Shaping a minibinder against an Anaeramoeba lipid transfer protein

A surface that mixes oily side chains with charged ones poses a chemical problem: a partner must displace water from the first kind without leaving the second stranded. The site on the phosphatidylglycerol/phosphatidylinositol transfer protein of Anaeramoeba flamelloides was such a surface, with isoleucines, phenylalanines and prolines lying near lysines and a glutamate across its strands and loops.

Target sequence: MLKLLIVLLLVSTIYCKSWELCSSSEKDILTVKTVSIVPEPIQKGKNVTITFDGTLSEAIKDPANIHLEVYMSGIKIFTKDMDMCTAQNDVPCPISAGEHKLSQSFEVPAFVPTGEFTGKIVATNYDKKEVICIKFDEKIQG

Starting binder, a helical minibinder of 67 residues: GPEDPEEDRRLERITRRDPRAFLALLVFLRAALAEDGIDPEADSEQPRIYRRLLRVYRRVESGEPVQ

Predicted structure:
């Protein structure tokens, strides 16, 4: 009885995660083992750090892109393209194939409304192949 | 089209709850366009989002009712 209850609780916490891979992820260059978002819930006026732990099937090379879309109550309120290779990480481009732990920090402006924000992050390599696509559903508090 | 009236009503409700936060969001979006060298009147996605949200904010500021 108790062991089954513990398993069910663990399964429930897994289903409460704030992110998932897009339906296109089967052919992604990055195979993700874990994604962490710290802090959770995201705090206004503080940094949020996103860490990917996973395996690249091929090298990431210039020019590579990160596309961000942010929605509030289902309405797109922000979109941005960023150069992946100029974002500060532990390893500059080219990023070799193999295992990597990659982190990126973002400042959350203090003025954003408290609420639920959803979005999508799509990273693409120099040849437009998808590196990773993540959908997220995050609450911002402060 | 891309401007669903139901979405605009949701935006108006959000704006009315905290007009200062929504104005700060608009200031941020305008600054992001400037940083990227994007004309706020251009026919591309980022400035279209900005203009849509600005239009909603102006409607709320003027006291027009939700449609």
């Amino acid at each position: 009885m108790l062991k089954l209850l513990i398993v069910l609780l663990l399964v429930s916490t897994i289903y409460c995660k704030s992110w998932e891979l897009c339906s296109s992820s089967e052919k992604d260059i990055l195979t993700v083992k874990t994604v962490s978002i710290v802090p959770e819930p995201i705090q206004k006026g503080k940094n949020v750090t996103i860490t990917f732990d996973g395996t690249l099937s091929e090298a990431i090379k210039d020019p590579a892109n990160i596309h961000l879309e942010v929605y509030m109550s289902g309405i797109k309120i922000f979109t941005k393209d960023m150069d992946m290779c100029t974002a500060q990480n532990d390893v500059p481009c080219p990023i070799s194939a193999g295992e990597h732990k990659l982190s990126q920090s973002f400042e959350v402006p203090a003025f954003v409304p408290t609420g639920e924000f959803t979005g999508k992050i799509v990273a693409t390599n120099y040849d437009k192949k998808e590196v990773i696509c993540i959908k997220f559903d995050e609450k911002i508090q402060g | 089209g891309p401007e669903d009236p139901e979405e605009d009503r949701r935006l108006e409700r959000i704006t009315r709850r905290d007009p200062r936060a929504f104005l700060a969001l608009l200031v941020f979006l305008r600054a992001a366009l400037a940083e990227d060298g994007i004309d706020p009147e251009a026919d591309s996605e980022q400035p279209r989002i900005y203009r849509r949200l600005l239009r909603v904010y102006r409607r709320v500021e003027s006291g027009e009712p939700v449609q």

All structures and binding effects here were computed, and experiments might show something different.

In the starting model, binder helix 1 lay against the target's Met72, Ser73 and Ile75. Helix 2 met the target's Ile77, Phe78, Lys80 and Phe111, and helix 3 ran along its Lys76, Ile77 and Thr79. Each mutant was made from, and compared with, the best design so far, called the current lead.

The first swap, p.Ile49Ser, replaced a helix 3 residue that rested on the target's Lys76 and Ile77. Relative to the starting design, it greatly weakened the predicted association. Serine only grazed the target's Ile75 and Lys76, and despite some new packing elsewhere, binder Glu45 and Gln46 lost contacts with target Thr79. A small polar side chain probably left this stretch of strand poorly covered.

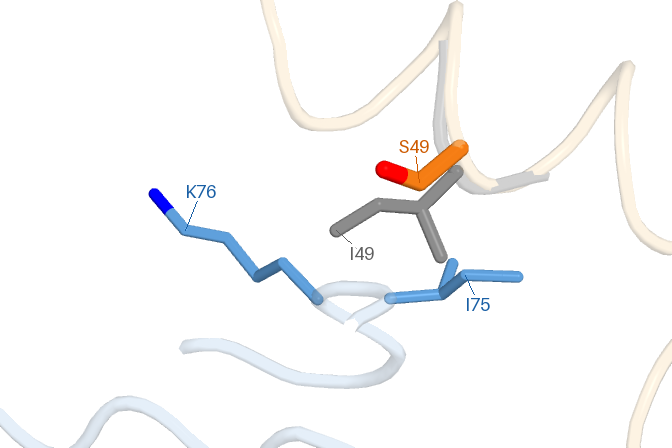
The p.Ile49Ser swap near target Ile75 and Lys76, with the old binder laid onto the new pose, the old side chain gray, the new one orange and target residues blue. Each close-up shows one of several predicted models, with close polar atoms joined by dashes; the text follows the consensus of the predictions, so the two can differ.

The p.Ile49Leu mutant put an isomer of isoleucine over the same target residues, Lys76 and Ile77. The binder was now expected to bind less readily. Leucine kept both partners and added target Phe78, but binder Glu7 slipped off target Ile75, and binder Arg10 lost its hydrogen bond to the target's Ser73 backbone. Different branching may have shifted how the binder sat.

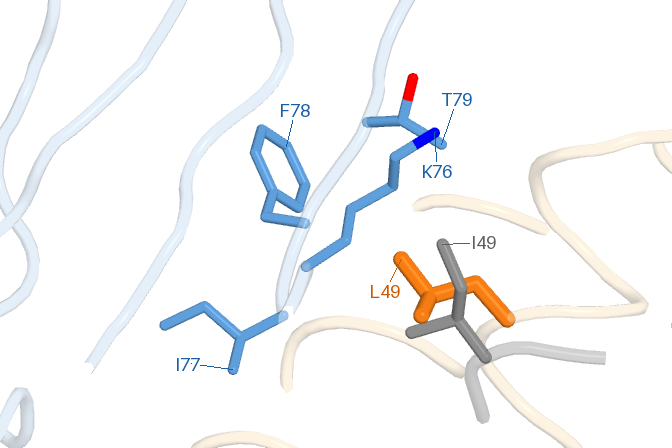
The p.Ile49Leu swap with target Lys76, Ile77, Phe78 and Thr79.

In helix 3, p.Glu45Leu removed a glutamate that lay against the target's Lys76 and Thr79 and formed a salt bridge with that lysine. Carrying it, the binder was predicted to be far weaker than the current lead. No reliable bound arrangement emerged, so losing the charge pair was a plausible cause that contacts could not confirm.

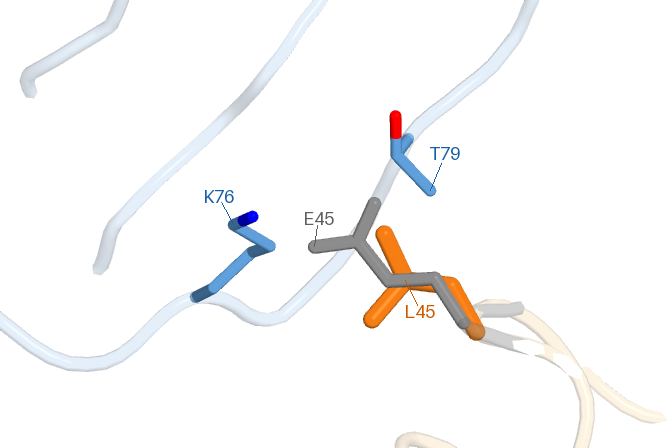
The p.Glu45Leu swap with target Lys76 and Thr79.

In helix 2, p.Ala21Phe enlarged an alanine that only brushed the target's Phe111 and Pro113. The swap strengthened the modelled association, and this mutant became the current lead. The ring nestled against the target's Met72, Phe111, Val112 and Pro113. Covering that nonpolar patch apparently outweighed the packing lost between binder Glu7 and target Ile75, and between binder Ile14 and target Met72.

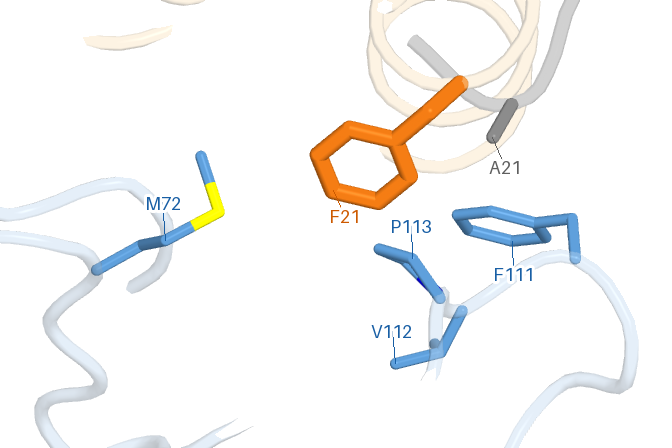
The p.Ala21Phe swap with target Met72, Phe111, Val112 and Pro113.

With Phe21 carried forward, p.Glu7Leu changed a helix 1 residue that now scarcely reached target Ile75. This mutant was computed to bind less readily. Leucine did settle against Ile75, and binder Gln46 gained contact with target Phe78, so the contacts did not explain the decline.

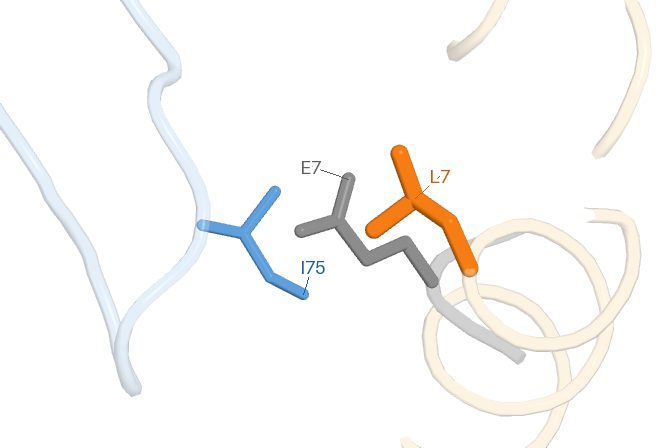
The p.Glu7Leu swap beside target Ile75.

The p.Glu45Asp swap shortened the acid that paired with target Lys76, leaned on target Thr79 and sat near the like charge of target Glu69. With it, the binder was predicted to be about as strong as the current lead, which stayed in place. Aspartate kept the salt bridge but shed both the packing and the close approach to Glu69, changes that may have offset each other.

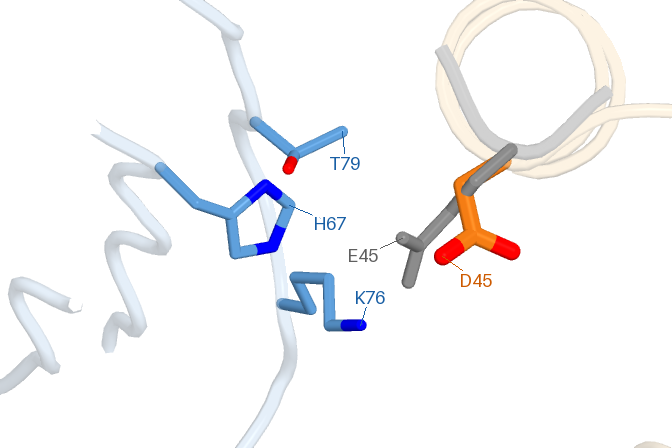
The p.Glu45Asp swap with target His67, Lys76 and Thr79.

Next, p.Phe21Leu replaced the ring lying against the target's Met72, Phe111, Val112 and Pro113. Relative to the current lead, it weakened the predicted association. Of those partners, leucine retained only Pro113. Being nonpolar was apparently not enough here, and spanning the patch probably took the breadth of the ring.

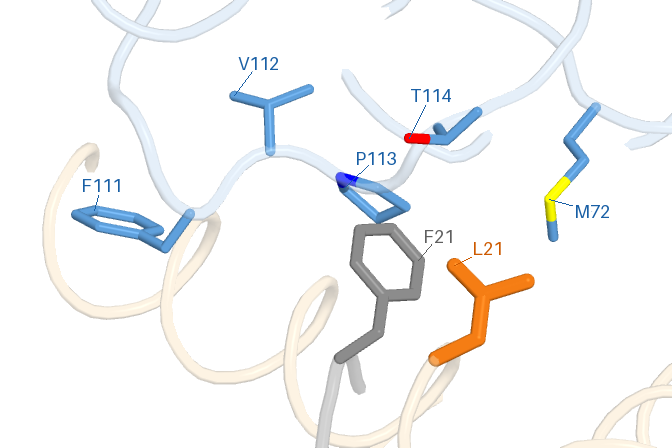
The p.Phe21Leu swap with target Met72, Phe111, Val112, Pro113 and Thr114.

The p.Leu25Asp mutant put an acid in helix 2 where leucine touched target Phe111. The binder was now expected to bind much less readily, and it could not be placed on the target with confidence. A likely reason was the cost of stripping water from a short, charged side chain among nonpolar neighbours.

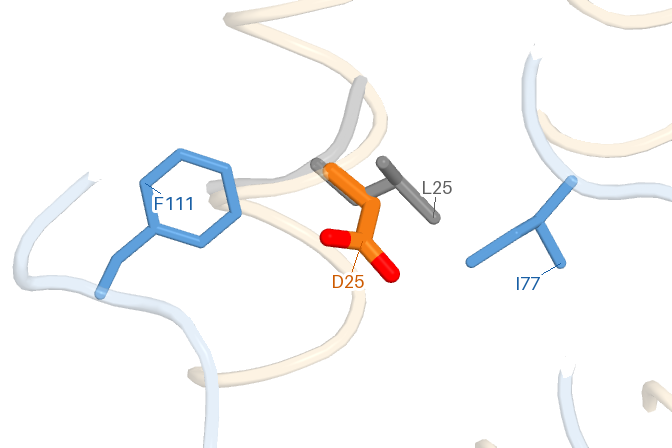
The p.Leu25Asp mutant laid onto the earlier design's pose, with target Ile77 and Phe111.

The p.Glu45Lys swap reversed the charge that paired with the target's Lys76, close to its Thr79 and Glu69. Carrying it, the binder was modelled as far weaker, with no dependable docking arrangement. Lysine would be expected to repel Lys76. Taken with the leucine and aspartate mutants, this suggested that negative charge mattered more than length at binder position 45.

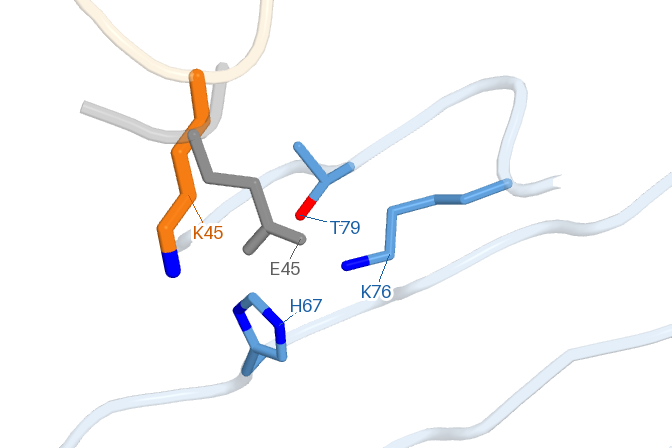
The p.Glu45Lys swap with target His67, Lys76 and Thr79.

In helix 3, p.Leu53Tyr replaced a leucine in light contact with target Ile77. It sharply weakened the computed association. Tyrosine pressed against the target's Ile75 and Ile77 and hydrogen-bonded to its Lys76 backbone, while binder Ile49 lost its hold on Ile77. The bulky ring may have gained its contacts at the expense of a more valuable neighbour.

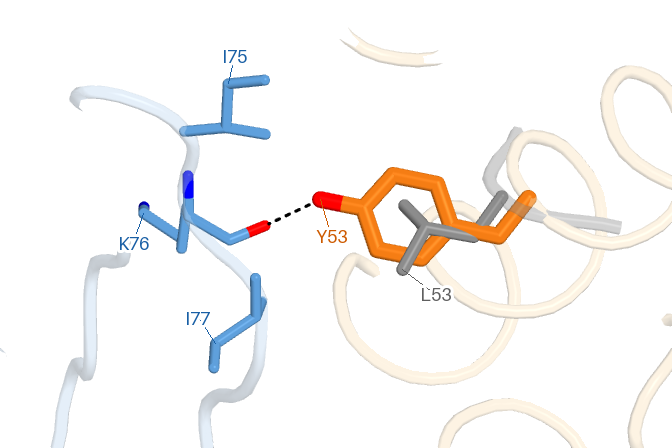
The p.Leu53Tyr swap with target Ile75, Lys76 and Ile77.

The p.Leu11Ile swap moved the branch point of a helix 1 side chain resting on target Ile75. The mutant was predicted to bind less readily. Isoleucine still met Ile75, but binder Phe21 traded the target's Phe111 and Val112 for its Phe117, and binder Ala24 also left Phe111. A small change of shape seemed to carry across the interface.

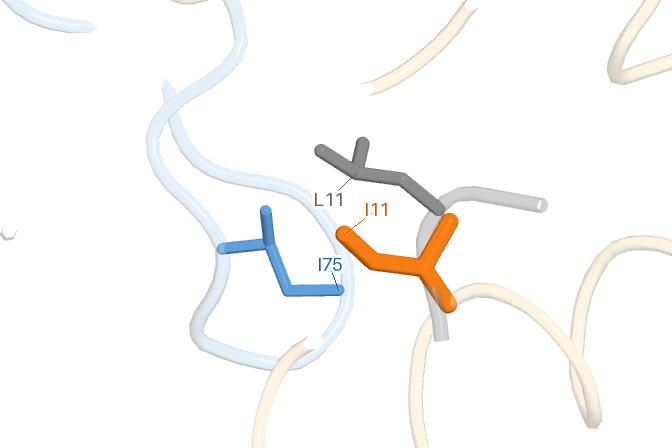
The p.Leu11Ile swap beside target Ile75.

With p.Ile49Trp, a large aromatic replaced the isoleucine that now touched the target's Lys76, Ile77 and Thr79. This binder was expected to be far weaker than the current lead, and its placement on the target was uncertain. Tryptophan was probably too large. Since serine and leucine had also fallen short, the position appeared sensitive to both size and shape.

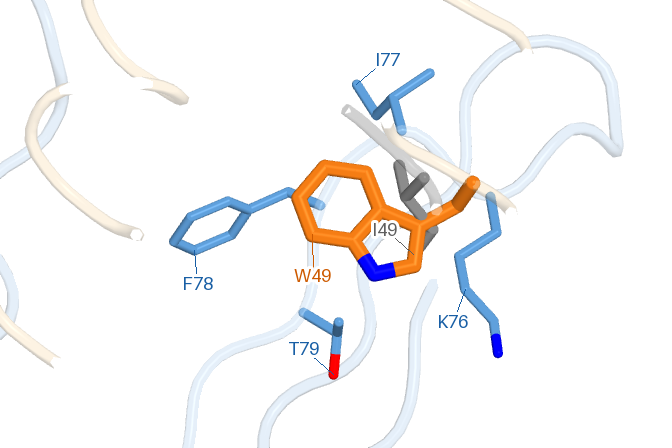
The p.Ile49Trp swap with target Lys76, Ile77, Phe78 and Thr79.

In helix 2, p.Phe28Ile removed a ring that contacted the target's Phe78, Pro109 and Phe111. It greatly weakened the modelled association. Isoleucine reached only Phe111, and binder Arg10 lost its packing against target Ile75. The ring had probably served as a bridge between the target's strand and loop, a gap that isoleucine could not span.

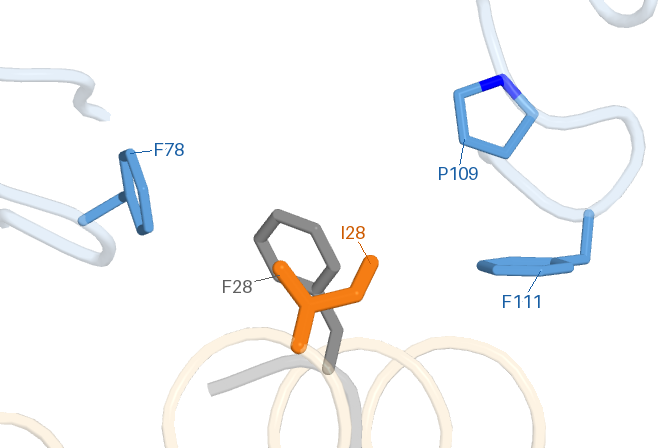
The p.Phe28Ile swap with target Phe78, Pro109 and Phe111.

The p.Ala24Tyr swap enlarged a helix 2 alanine that sat against target Phe111. The binder was predicted to bind much as before, and the swap was not kept. Tyrosine likewise touched only Phe111, while binder Ile14 picked up target Ser73. The extra bulk apparently found little more surface to cover.

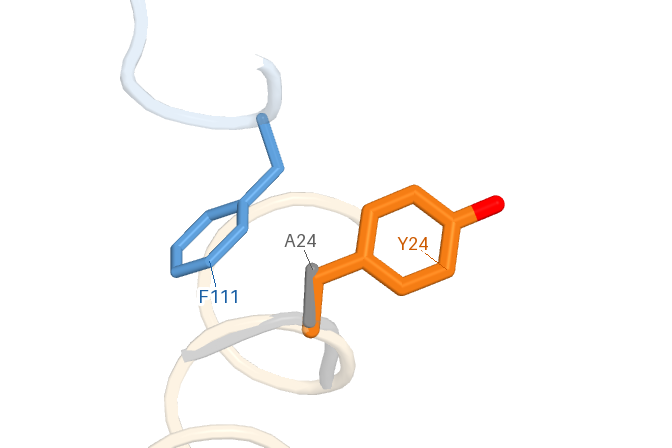
The p.Ala24Tyr swap beside target Phe111.

Back in helix 1, p.Leu11Asp introduced a charge where leucine met target Ile75. Carrying it, the binder was computed to be far weaker, and no trustworthy complex resulted. An isoleucine side chain offers a carboxylate nothing to replace lost water, which may explain why this swap cost more than p.Leu11Ile.

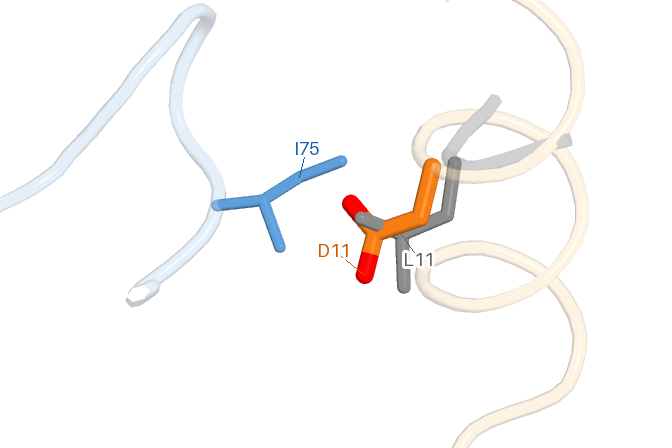
The p.Leu11Asp mutant laid onto the earlier design's pose, with target Ile75.

The p.Leu25Glu mutant placed a longer acid where leucine touched target Phe111. Relative to the current lead, it weakened the predicted association. Glutamate only skimmed the target's Ile77, Phe78 and Phe111. Its length may have let the charge stay nearer water than aspartate could, softening the penalty without restoring leucine's packing.

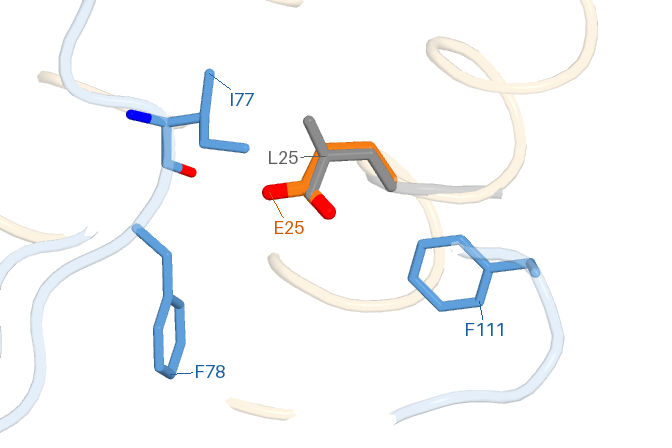
The p.Leu25Glu swap with target Ile77, Phe78 and Phe111.

Further along helix 2, p.Ala32Gln lengthened an alanine that just reached target Phe78. The binder was now expected to bind more readily, and this mutant became the current lead. Glutamine hydrogen-bonded to target Lys80, already the salt-bridge partner of binder Asp36, and binder Ile14 gained contact with target Ser73. The new hydrogen bond was the likelier cause, since that Ile14 contact had also appeared with p.Ala24Tyr without benefit.

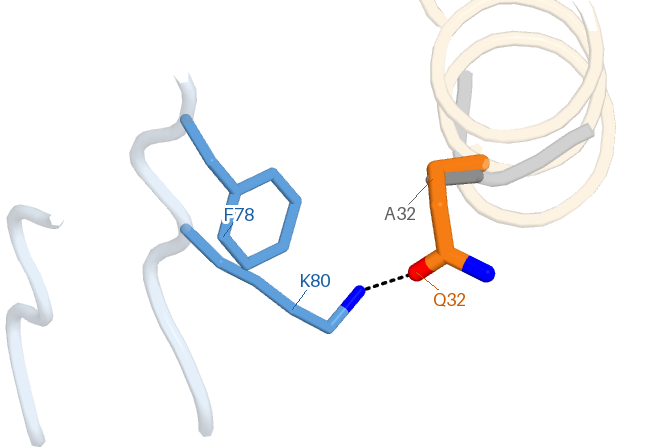
The p.Ala32Gln swap with target Phe78 and Lys80.

With Gln32 in place, p.Phe21Ala restored the original alanine where the ring touched the target's Met72, Phe111, Val112 and Pro113. This binder was predicted to be weaker than the current lead. Alanine held only Pro113, while binder Leu25 lost target Ile77 and binder Phe28 lost target Pro109. The ring therefore seemed to contribute even with the new hydrogen bond available.

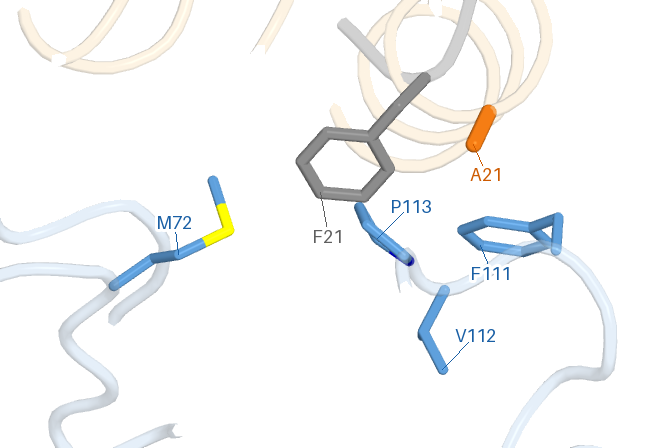
The p.Phe21Ala swap with target Met72, Phe111, Val112 and Pro113.

The best design overall carried p.Ala21Phe and p.Ala32Gln. It was predicted to bind far better than the starting design, and its interface was modelled with confidence.

Final sequence: GPEDPEEDRRLERITRRDPRFFLALLVFLRAQLAEDGIDPEADSEQPRIYRRLLRVYRRVESGEPVQ

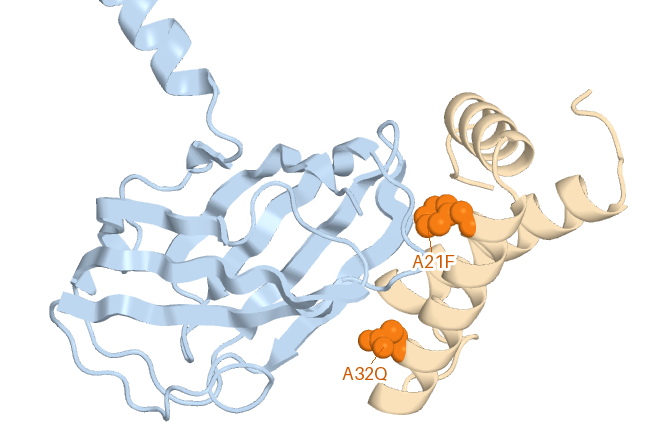
The whole final complex, with the target pale blue, the binder pale orange and side chains that differ from the start as orange spheres.

The predictions favored a closely fitted nonpolar core. On the binder, that meant aromatic rings at 21 and 28 against the target's Pro109 to Pro113 loop and nearby Met72 and Phe78. It also meant leucine at 11 on target Ile75, leucine at 25 between target Ile77 and Phe111, and isoleucine at 49 along the target strand. Around that core, they favored polar partners for the target's lysines: an acid at binder position 45 for Lys76, and glutamine at 32 for Lys80, alongside binder Asp36, which was never varied.

Binder position 24 tolerated tyrosine without gain. The predictions disfavored acids at 11 or 25, loss of the negative charge at 45, smaller side chains at 21, 28 or 49, large aromatics at 49 or 53, and leucine at 7. Even exchanging leucine and isoleucine at 11 or 49 carried a predicted cost, so this target appeared to reward the shape of a side chain as well as its oiliness.